User: The target is the Fe2+/Zn2+ uptake regulation protein from Campylobacterales.

Target sequence: MKLIEQIKNSGLKATPSRVELLESLYLSNSPQSYEDIRNNFSMDKATFYRNMATFEEKGFISSIESPDKRRYYEYVDKKHAHFFCLSCGNIECLREKIFELENYQIETITVKGYCPKCIKKDEV

Starting nanobody, numbered sequentially like the target: QVQLVESGGGLVQAGGSLRLSCAVSGRSIDDVLSGWFRQAPGKEREFVATISPSGIAALYADSVKGRFTISRDTAKNMVFLQMNSLKIEDTALYYCAVADYSRKRGYRSTDGYDYWGQGTQVTVSS

This is the structural model for those sequences.
């Protein structure tokens, strides 16, 4: 089902700006901050965050706060973990890692450390 | 069978413009993600631009934002790349690519696209 039809089925008006924003997140396949995607559209910051809150309420996206307090958003897909690099601040999806705890309902998994790029930068 | 044929490449002076075309057959562009990639000599194929099946979302590499515009003609089943303010570093073989809309590999990765054209050469001279 196309994203425009999913927006309509949720009871939201499928405005061009909402479709553009949600399609941009879907296609990005990685968590995005306002700064990461603002160059792809002219929506002001307040309108962006209002749409993100609405999309999150409807279950289209989830929000993730990084250790530096920056908020990231991603299209809701299969649950997966995120890796945060403590040096460069990059965020990566860990889609192929399986995290299970018997009899627990896991909501989020966050892994923190140093990415390969930052490990190489510190090599002697 | 899905086939993509690029055209419109050539030699142009820096600061000039070119328009690339991609004729898509075997699949409606309304049903696919359509994108442009490029490969300079000695480099990996890199993302340039993509447009959603709805035609509403157009996404660009940072290096081309404000200079390049991706567009479509649904009646002709064609995808275009308007390239303005060309720079020497834009010299590359430009590829058209399409993918099923349900793909989830990300629009910036070559792995995110199912069908590719043969490419059209763009050469920017000083």
């Amino acid at each position: 089902m196309k994203l425009i039809e999913q927006i309509k089925n949720s009871g939201l008006k499928a405005t061009p700006s909402r479709v553009e924003l949600l399609e941009s997140l879907y296609l990005s396949n990685s968590p995005q901050s306002y700064e990461d995607i603002r160059n792809n559209f002219s929506m002001d910051k307040a309108t962006f965050y209002r749409n993100m809150a609405t999309f999150e309420e409807k279950g289209f996206i989830s929000s993730i706060e990084s250790p530096d307090k920056r908020r990231y958003y991603e299209y809701v897909d299969k649950k997966h973990a995120h890796f945060f690099c403590l040096s460069c601040g990059n965020i990566e999806c860990l889609r192929e890692k399986i995290f299970e705890l018997e009899n627990y309902q896991i909501e989020t998994i966050t892994v923190k450390g140093y990415c390969p790029k930052c490990i190489k930068k510190d090599e002697v | 069978q899905v086939q993509l044929v690029e055209s419109g490449g050539g030699l142009v002076q820096a600061g000039g413009s070119l328009r690339l075309s991609c004729a898509v057959s075997g699949r409606s562009i309304d049903d696919v993600l359509s994108g442009w990639f490029r490969q300079a000599p000695g480099k990996e194929r890199e993302f340039v631009a993509t447009i959603s099946p709805s035609g509403i979302a157009a996404l660009y590499a940072d290096s081309v934002k404000g200079r390049f515009t991706i567009s479509r003609d649904t009646a002709k089943n064609m995808v275009f790349l308007q390239m303005n303010s060309l720079k020497i570093e834009d010299t590359a073989l430009y590829y058209c690519a399409v993918a099923d809309y349900s793909r989830k590999r990300g629009y910036r990765s070559t792995d995110g696209y199912d069908y590719w054209g043969q490419g059209t050469q763009v050469t920017v001279s000083s």

Advisor: All structures and binding effects discussed here come from computation rather than measurement.

User: The first mutations are Ala57 to Pro and Arg103 to His. The binder's Ala57, in CDR2, rests against target Glu20 and Glu23, while Arg103, in CDR3, has no stable contact. Would this variant bind less well than the starting design?

Advisor: Yes, far less well, the predictions say, and no reliable complex emerges. Proline may distort CDR2, but the two effects cannot be separated.

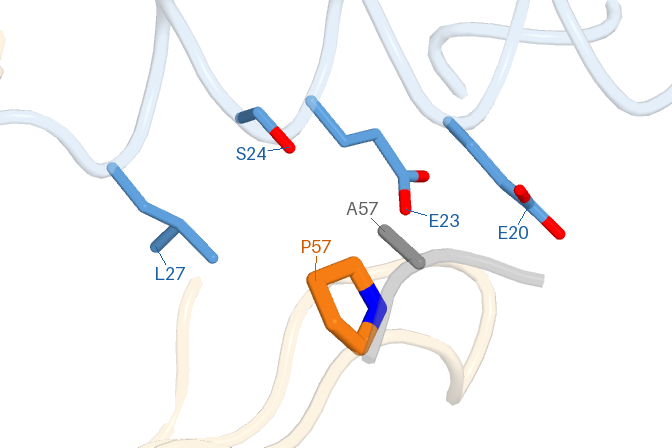
Ala57 to Pro near target Glu20 and Glu23, with the old side chain gray, the new one orange and target residues blue. Dashes in these pictures mark polar contacts in a single prediction; the text goes by what most predictions agree on, which may be fewer bonds.

User: In CDR2, Ser54 hydrogen-bonds to target Glu23, and Ile56 lies against target Val19 and Glu20. Could Ser54 to Lys with Ile56 to Arg weaken the interaction?

Advisor: Yes, it likely weakens it greatly, leaving the binder without a dependable placement. Positive charges seem suited to these glutamates, but one of the long side chains may not fit.

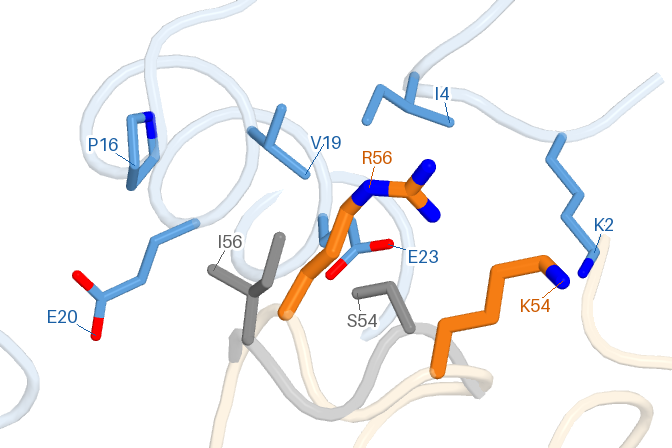
Ser54 to Lys and Ile56 to Arg, laid onto the earlier pose near target Val19, Glu20 and Glu23.

User: Gly106 in CDR3 only grazes target Leu27 and Asn29. Which direction does affinity move with Gly106 to Asn?

Advisor: Upward, in the predictions, making this the best design so far. The new amide hydrogen-bonds to target Asn29, plausibly anchoring the loop. The pose also shifts, adding contacts that include a hydrogen bond from binder Lys104 to the backbone of target Tyr26.

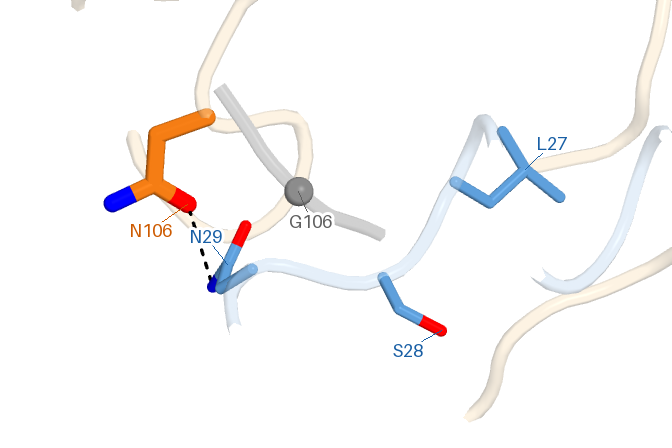
Gly106 to Asn beside target Leu27, Ser28 and Asn29.

User: With Asn106 kept, what happens to binding when Ile56 to Arg comes alone, replacing the isoleucine against target Val19 and Glu20?

Advisor: Binding probably improves, and Arg56 joins the best design so far. It keeps both contacts and reaches target Pro16. Its long chain likely covers more of the helix, and its charge may suit the acidic surroundings. This casts suspicion on Lys54 in the earlier pair.

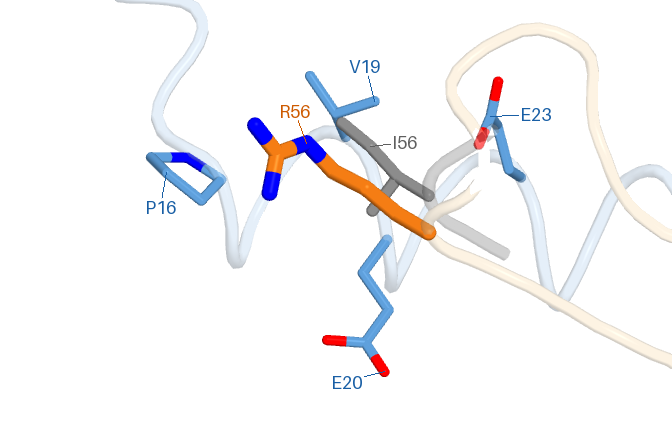
Ile56 to Arg beside target Pro16, Val19 and Glu20.

User: Ser54 bonds to target Glu23. Lys104 in CDR3 bonds to the backbone of target Tyr26 and Ser28 and touches Asp77, though it sits near the like-charged Arg95. Ser54 to Pro with Lys104 to Leu would impair recognition. True?

Advisor: True, recognition is predicted to suffer badly, with no trustworthy pose. Neither new side chain can donate a hydrogen bond, so either mutation could be responsible.

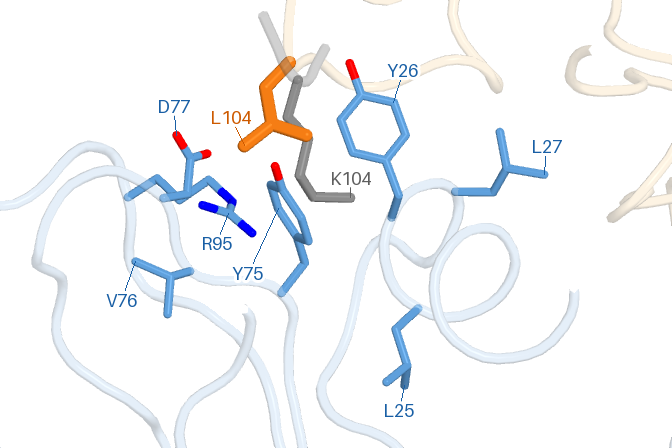
Lys104 to Leu, laid onto the earlier pose near target Tyr26, Asp77 and Arg95.

User: Would Ser54 to Gly alone, removing the hydroxyl beside target Glu23, bind less well than the best design so far?

Advisor: Yes, much less well by prediction, and the binder finds no convincing position. The serine's hydrogen bond probably matters, though glycine may also loosen the loop.

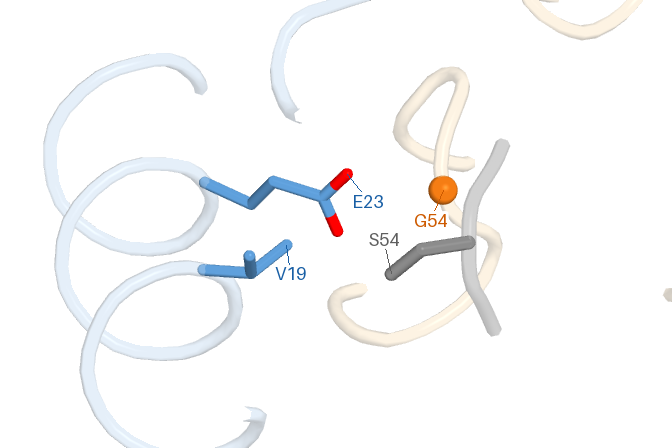
Ser54 to Gly near target Val19 and Glu23.

User: Asn106 hydrogen-bonds to target Asn29. Could Asn106 to Ser weaken the interaction?

Advisor: Yes, it likely weakens it sharply, and the modelled pose becomes unreliable. Serine may be too short to reach Asn29. That is only a partial explanation, since earlier designs docked with glycine here.

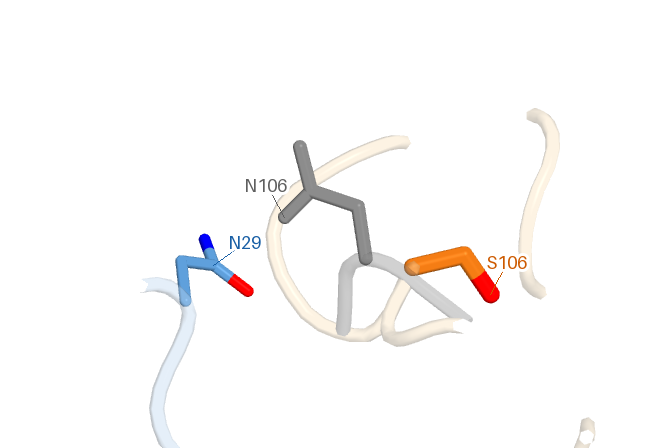
Asn106 to Ser, laid onto the earlier pose beside target Asn29.

User: Leu59 in CDR2 now just brushes target Leu27, while Tyr101 in CDR3 lies against target Lys2, Leu3 and Tyr26. Which way does affinity move with Leu59 to Phe and Tyr101 to Asp?

Advisor: Steeply downward, as computed, with no credible complex. Aspartate swaps a ring for a charge on a largely hydrophobic patch, which could be costly, but the bulkier Phe59 may contribute too.

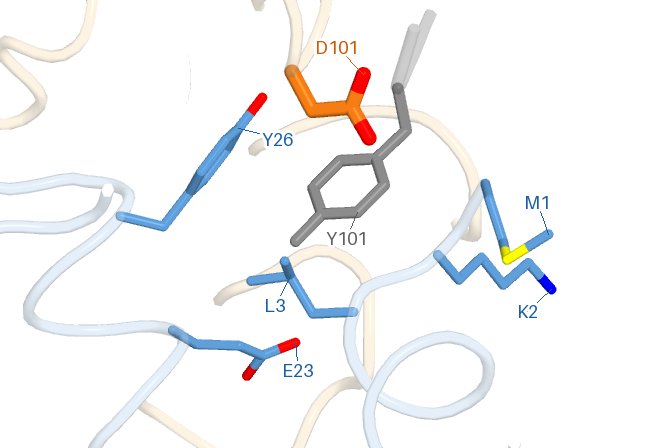
Tyr101 to Asp near target Lys2, Leu3 and Tyr26.

User: Leu33 in CDR1 touches target Leu27, and Asn106 bonds to target Asn29. What happens with Leu33 to Val and Asn106 to Phe?

Advisor: Binding probably deteriorates severely. Val33 still touches Leu27, but Phe106 gives up the Asn29 bond and lies against target Arg95. Neighboring CDR3 residues rearrange their bonds, and Lys104 loses contacts with target Tyr26. That suggests trouble from Phe106, although neither mutation is isolated.

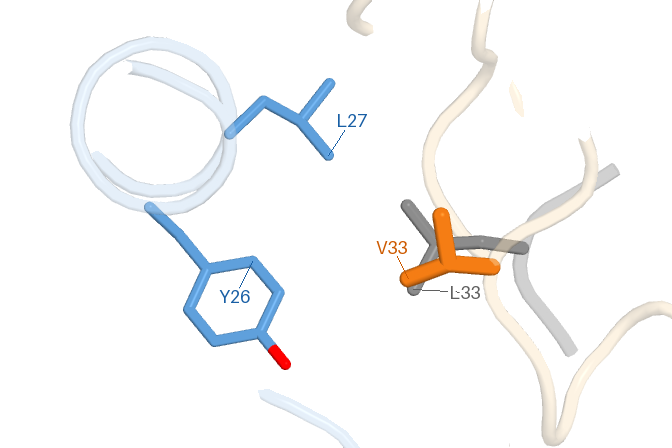
Leu33 to Val beside target Tyr26 and Leu27.

User: Arg56 spans target Pro16, Val19 and Glu20. Arg56 to Ser would impair recognition. True?

Advisor: True, predicted recognition declines. Ser56 retains Glu20 and gains a hydrogen bond to target Glu23, but loses Pro16 and Val19. The new bond apparently cannot replace that coverage.

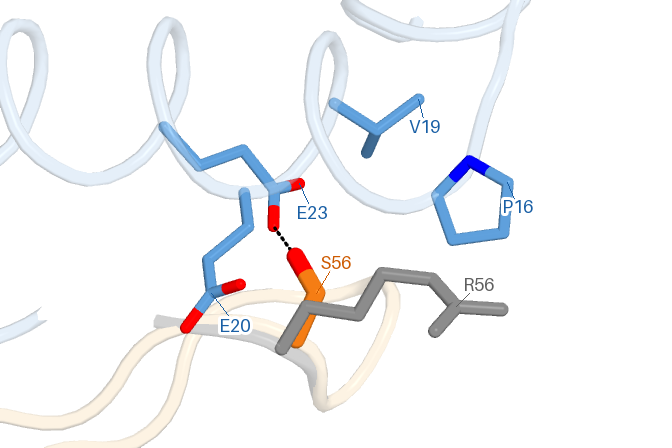
Arg56 to Ser near target Pro16, Val19, Glu20 and Glu23.

User: Would Arg56 to Asn, at that same three-residue patch, bind less well than the best design so far?

Advisor: Yes, it is expected to bind far less well. Asn56 touches only target Glu20. It lacks both arginine's reach and serine's bond to Glu23, which may explain the larger drop.

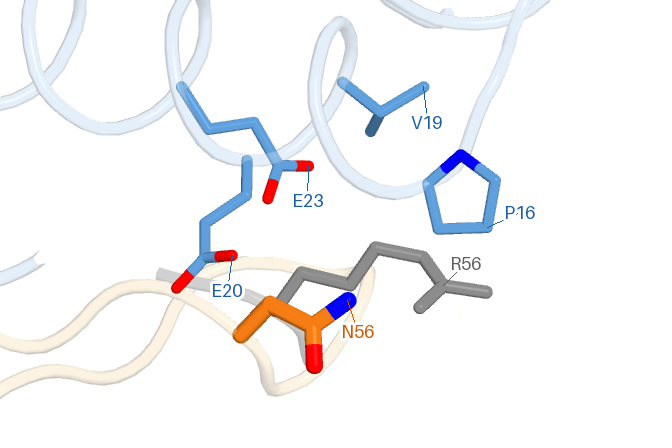
Arg56 to Asn near target Pro16, Val19 and Glu20.

User: Could Ser54 to Asn with Arg56 to Thr weaken the interaction, given serine's bond to target Glu23 and arginine's hold on Pro16, Val19 and Glu20?

Advisor: Yes, it likely weakens it a great deal. Both new residues hydrogen-bond to Glu23, Asn54 also touches target Ile4 and Val19, and Thr56 keeps Glu20. These contacts do not explain so large a fall, though shortening residue 56 again coincides with a loss.

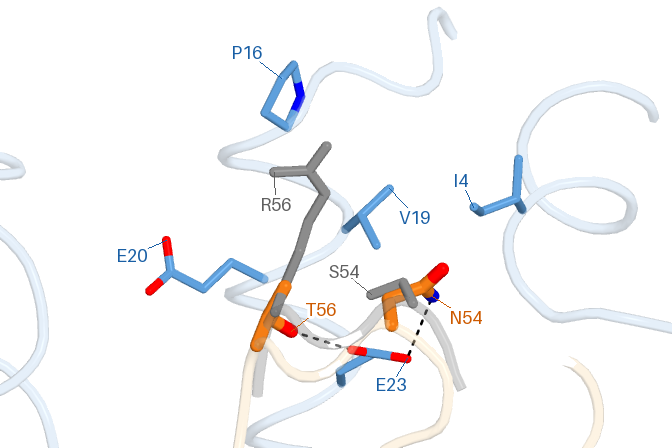
Ser54 to Asn and Arg56 to Thr near target Ile4, Val19, Glu20 and Glu23.

User: Tyr101 rests on target Lys2, Leu3 and Tyr26, while neighboring Ser102 has no lasting contact. Which direction does affinity move with Tyr101 to Phe and Ser102 to Gly?

Advisor: Upward, by prediction, and both enter the best design so far. Phe101 keeps Leu3 and Tyr26, and the Gly102 backbone hydrogen-bonds to Tyr26. Binder Leu33 now also reaches Tyr26, and Lys104 bonds to the backbone of target Leu25. The ring may suffice while glycine lets the loop settle, but neither earns the credit alone.

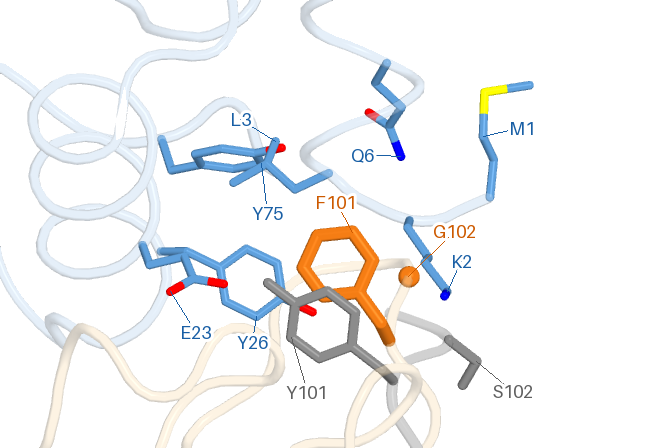
Tyr101 to Phe and Ser102 to Gly near target Leu3 and Tyr26.

User: Leu33 now contacts target Tyr26 and Leu27, and Arg103 sits near the like-charged target Lys78. What happens with Leu33 to His and Arg103 to Lys?

Advisor: Binding probably deteriorates a lot. His33 keeps Tyr26 but loses Leu27, and Lys103 only skims Tyr26. Binder Ser54, Lys104 and Tyr107 each lose a hydrogen bond, though Lys104 gains another. Polar histidine may suit Leu27 poorly, but Lys103 could share the blame.

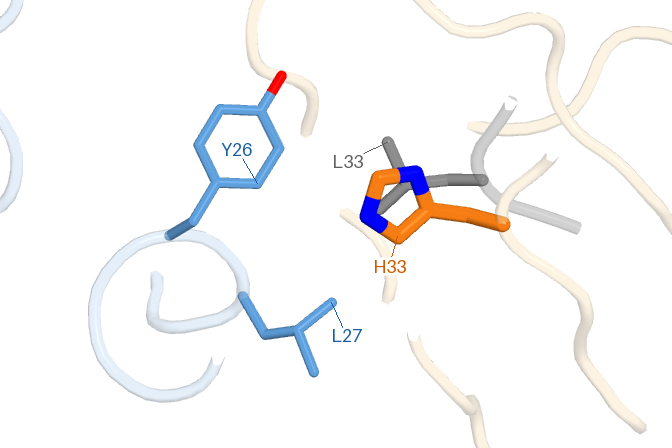
Leu33 to His beside target Tyr26 and Leu27.

User: Leu33 and CDR3's Tyr107 both lie against target Tyr26 and Leu27, and Tyr107 also hydrogen-bonds to Tyr26. Leu33 to Val with Tyr107 to Phe would impair recognition. True?

Advisor: Not true; recognition is predicted to improve, so both are kept. Phe107 loses the hydrogen bond but still covers both residues. Val33 touches only Leu27, which binder Thr50 now reaches too. The pair may form a snugger nonpolar pocket, though their contributions cannot be separated.

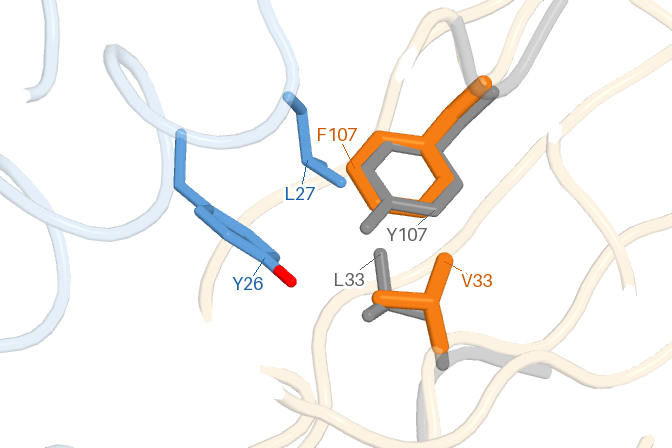
Leu33 to Val and Tyr107 to Phe around target Tyr26 and Leu27.

User: Which design is best overall?

Advisor: This last variant, with a confidently modelled interface and far better predicted binding than the start. It carries Leu33 to Val, Ile56 to Arg, Tyr101 to Phe, Ser102 to Gly, Gly106 to Asn and Tyr107 to Phe.

Final sequence: QVQLVESGGGLVQAGGSLRLSCAVSGRSIDDVVSGWFRQAPGKEREFVATISPSGRAALYADSVKGRFTISRDTAKNMVFLQMNSLKIEDTALYYCAVADFGRKRNFRSTDGYDYWGQGTQVTVSS

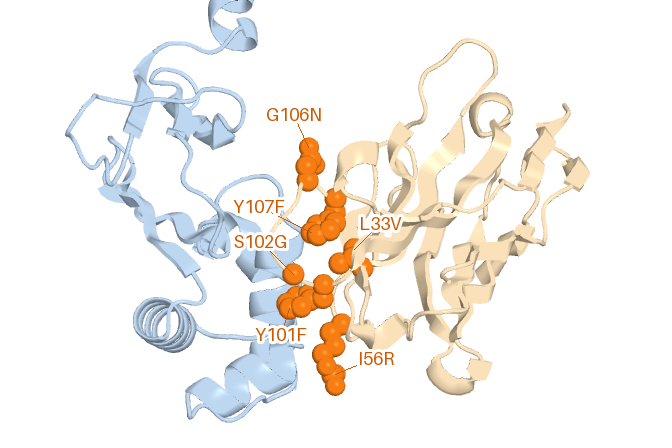
The final complex, with the target pale blue, the binder pale orange and side chains that differ from the start as orange spheres.

User: What does this target want from a binder?

Advisor: The predictions favor nonpolar cover for target Leu3, Tyr26 and Leu27, supplied by binder Val33, Phe101 and Phe107, with flexible Gly102 alongside. Around that core, they favor Ser54 bonding to target Glu23, a long Arg56 across target Pro16, Val19 and Glu20, Lys104 bonding to the target backbone, and Asn106 meeting target Asn29.

They disfavor short polar residues at binder position 56, glycine at 54 and serine at 106. Other replacements at 54, Pro57, Asp101, Leu104, Phe106 and His33 also look risky, though each appears only alongside a second mutation.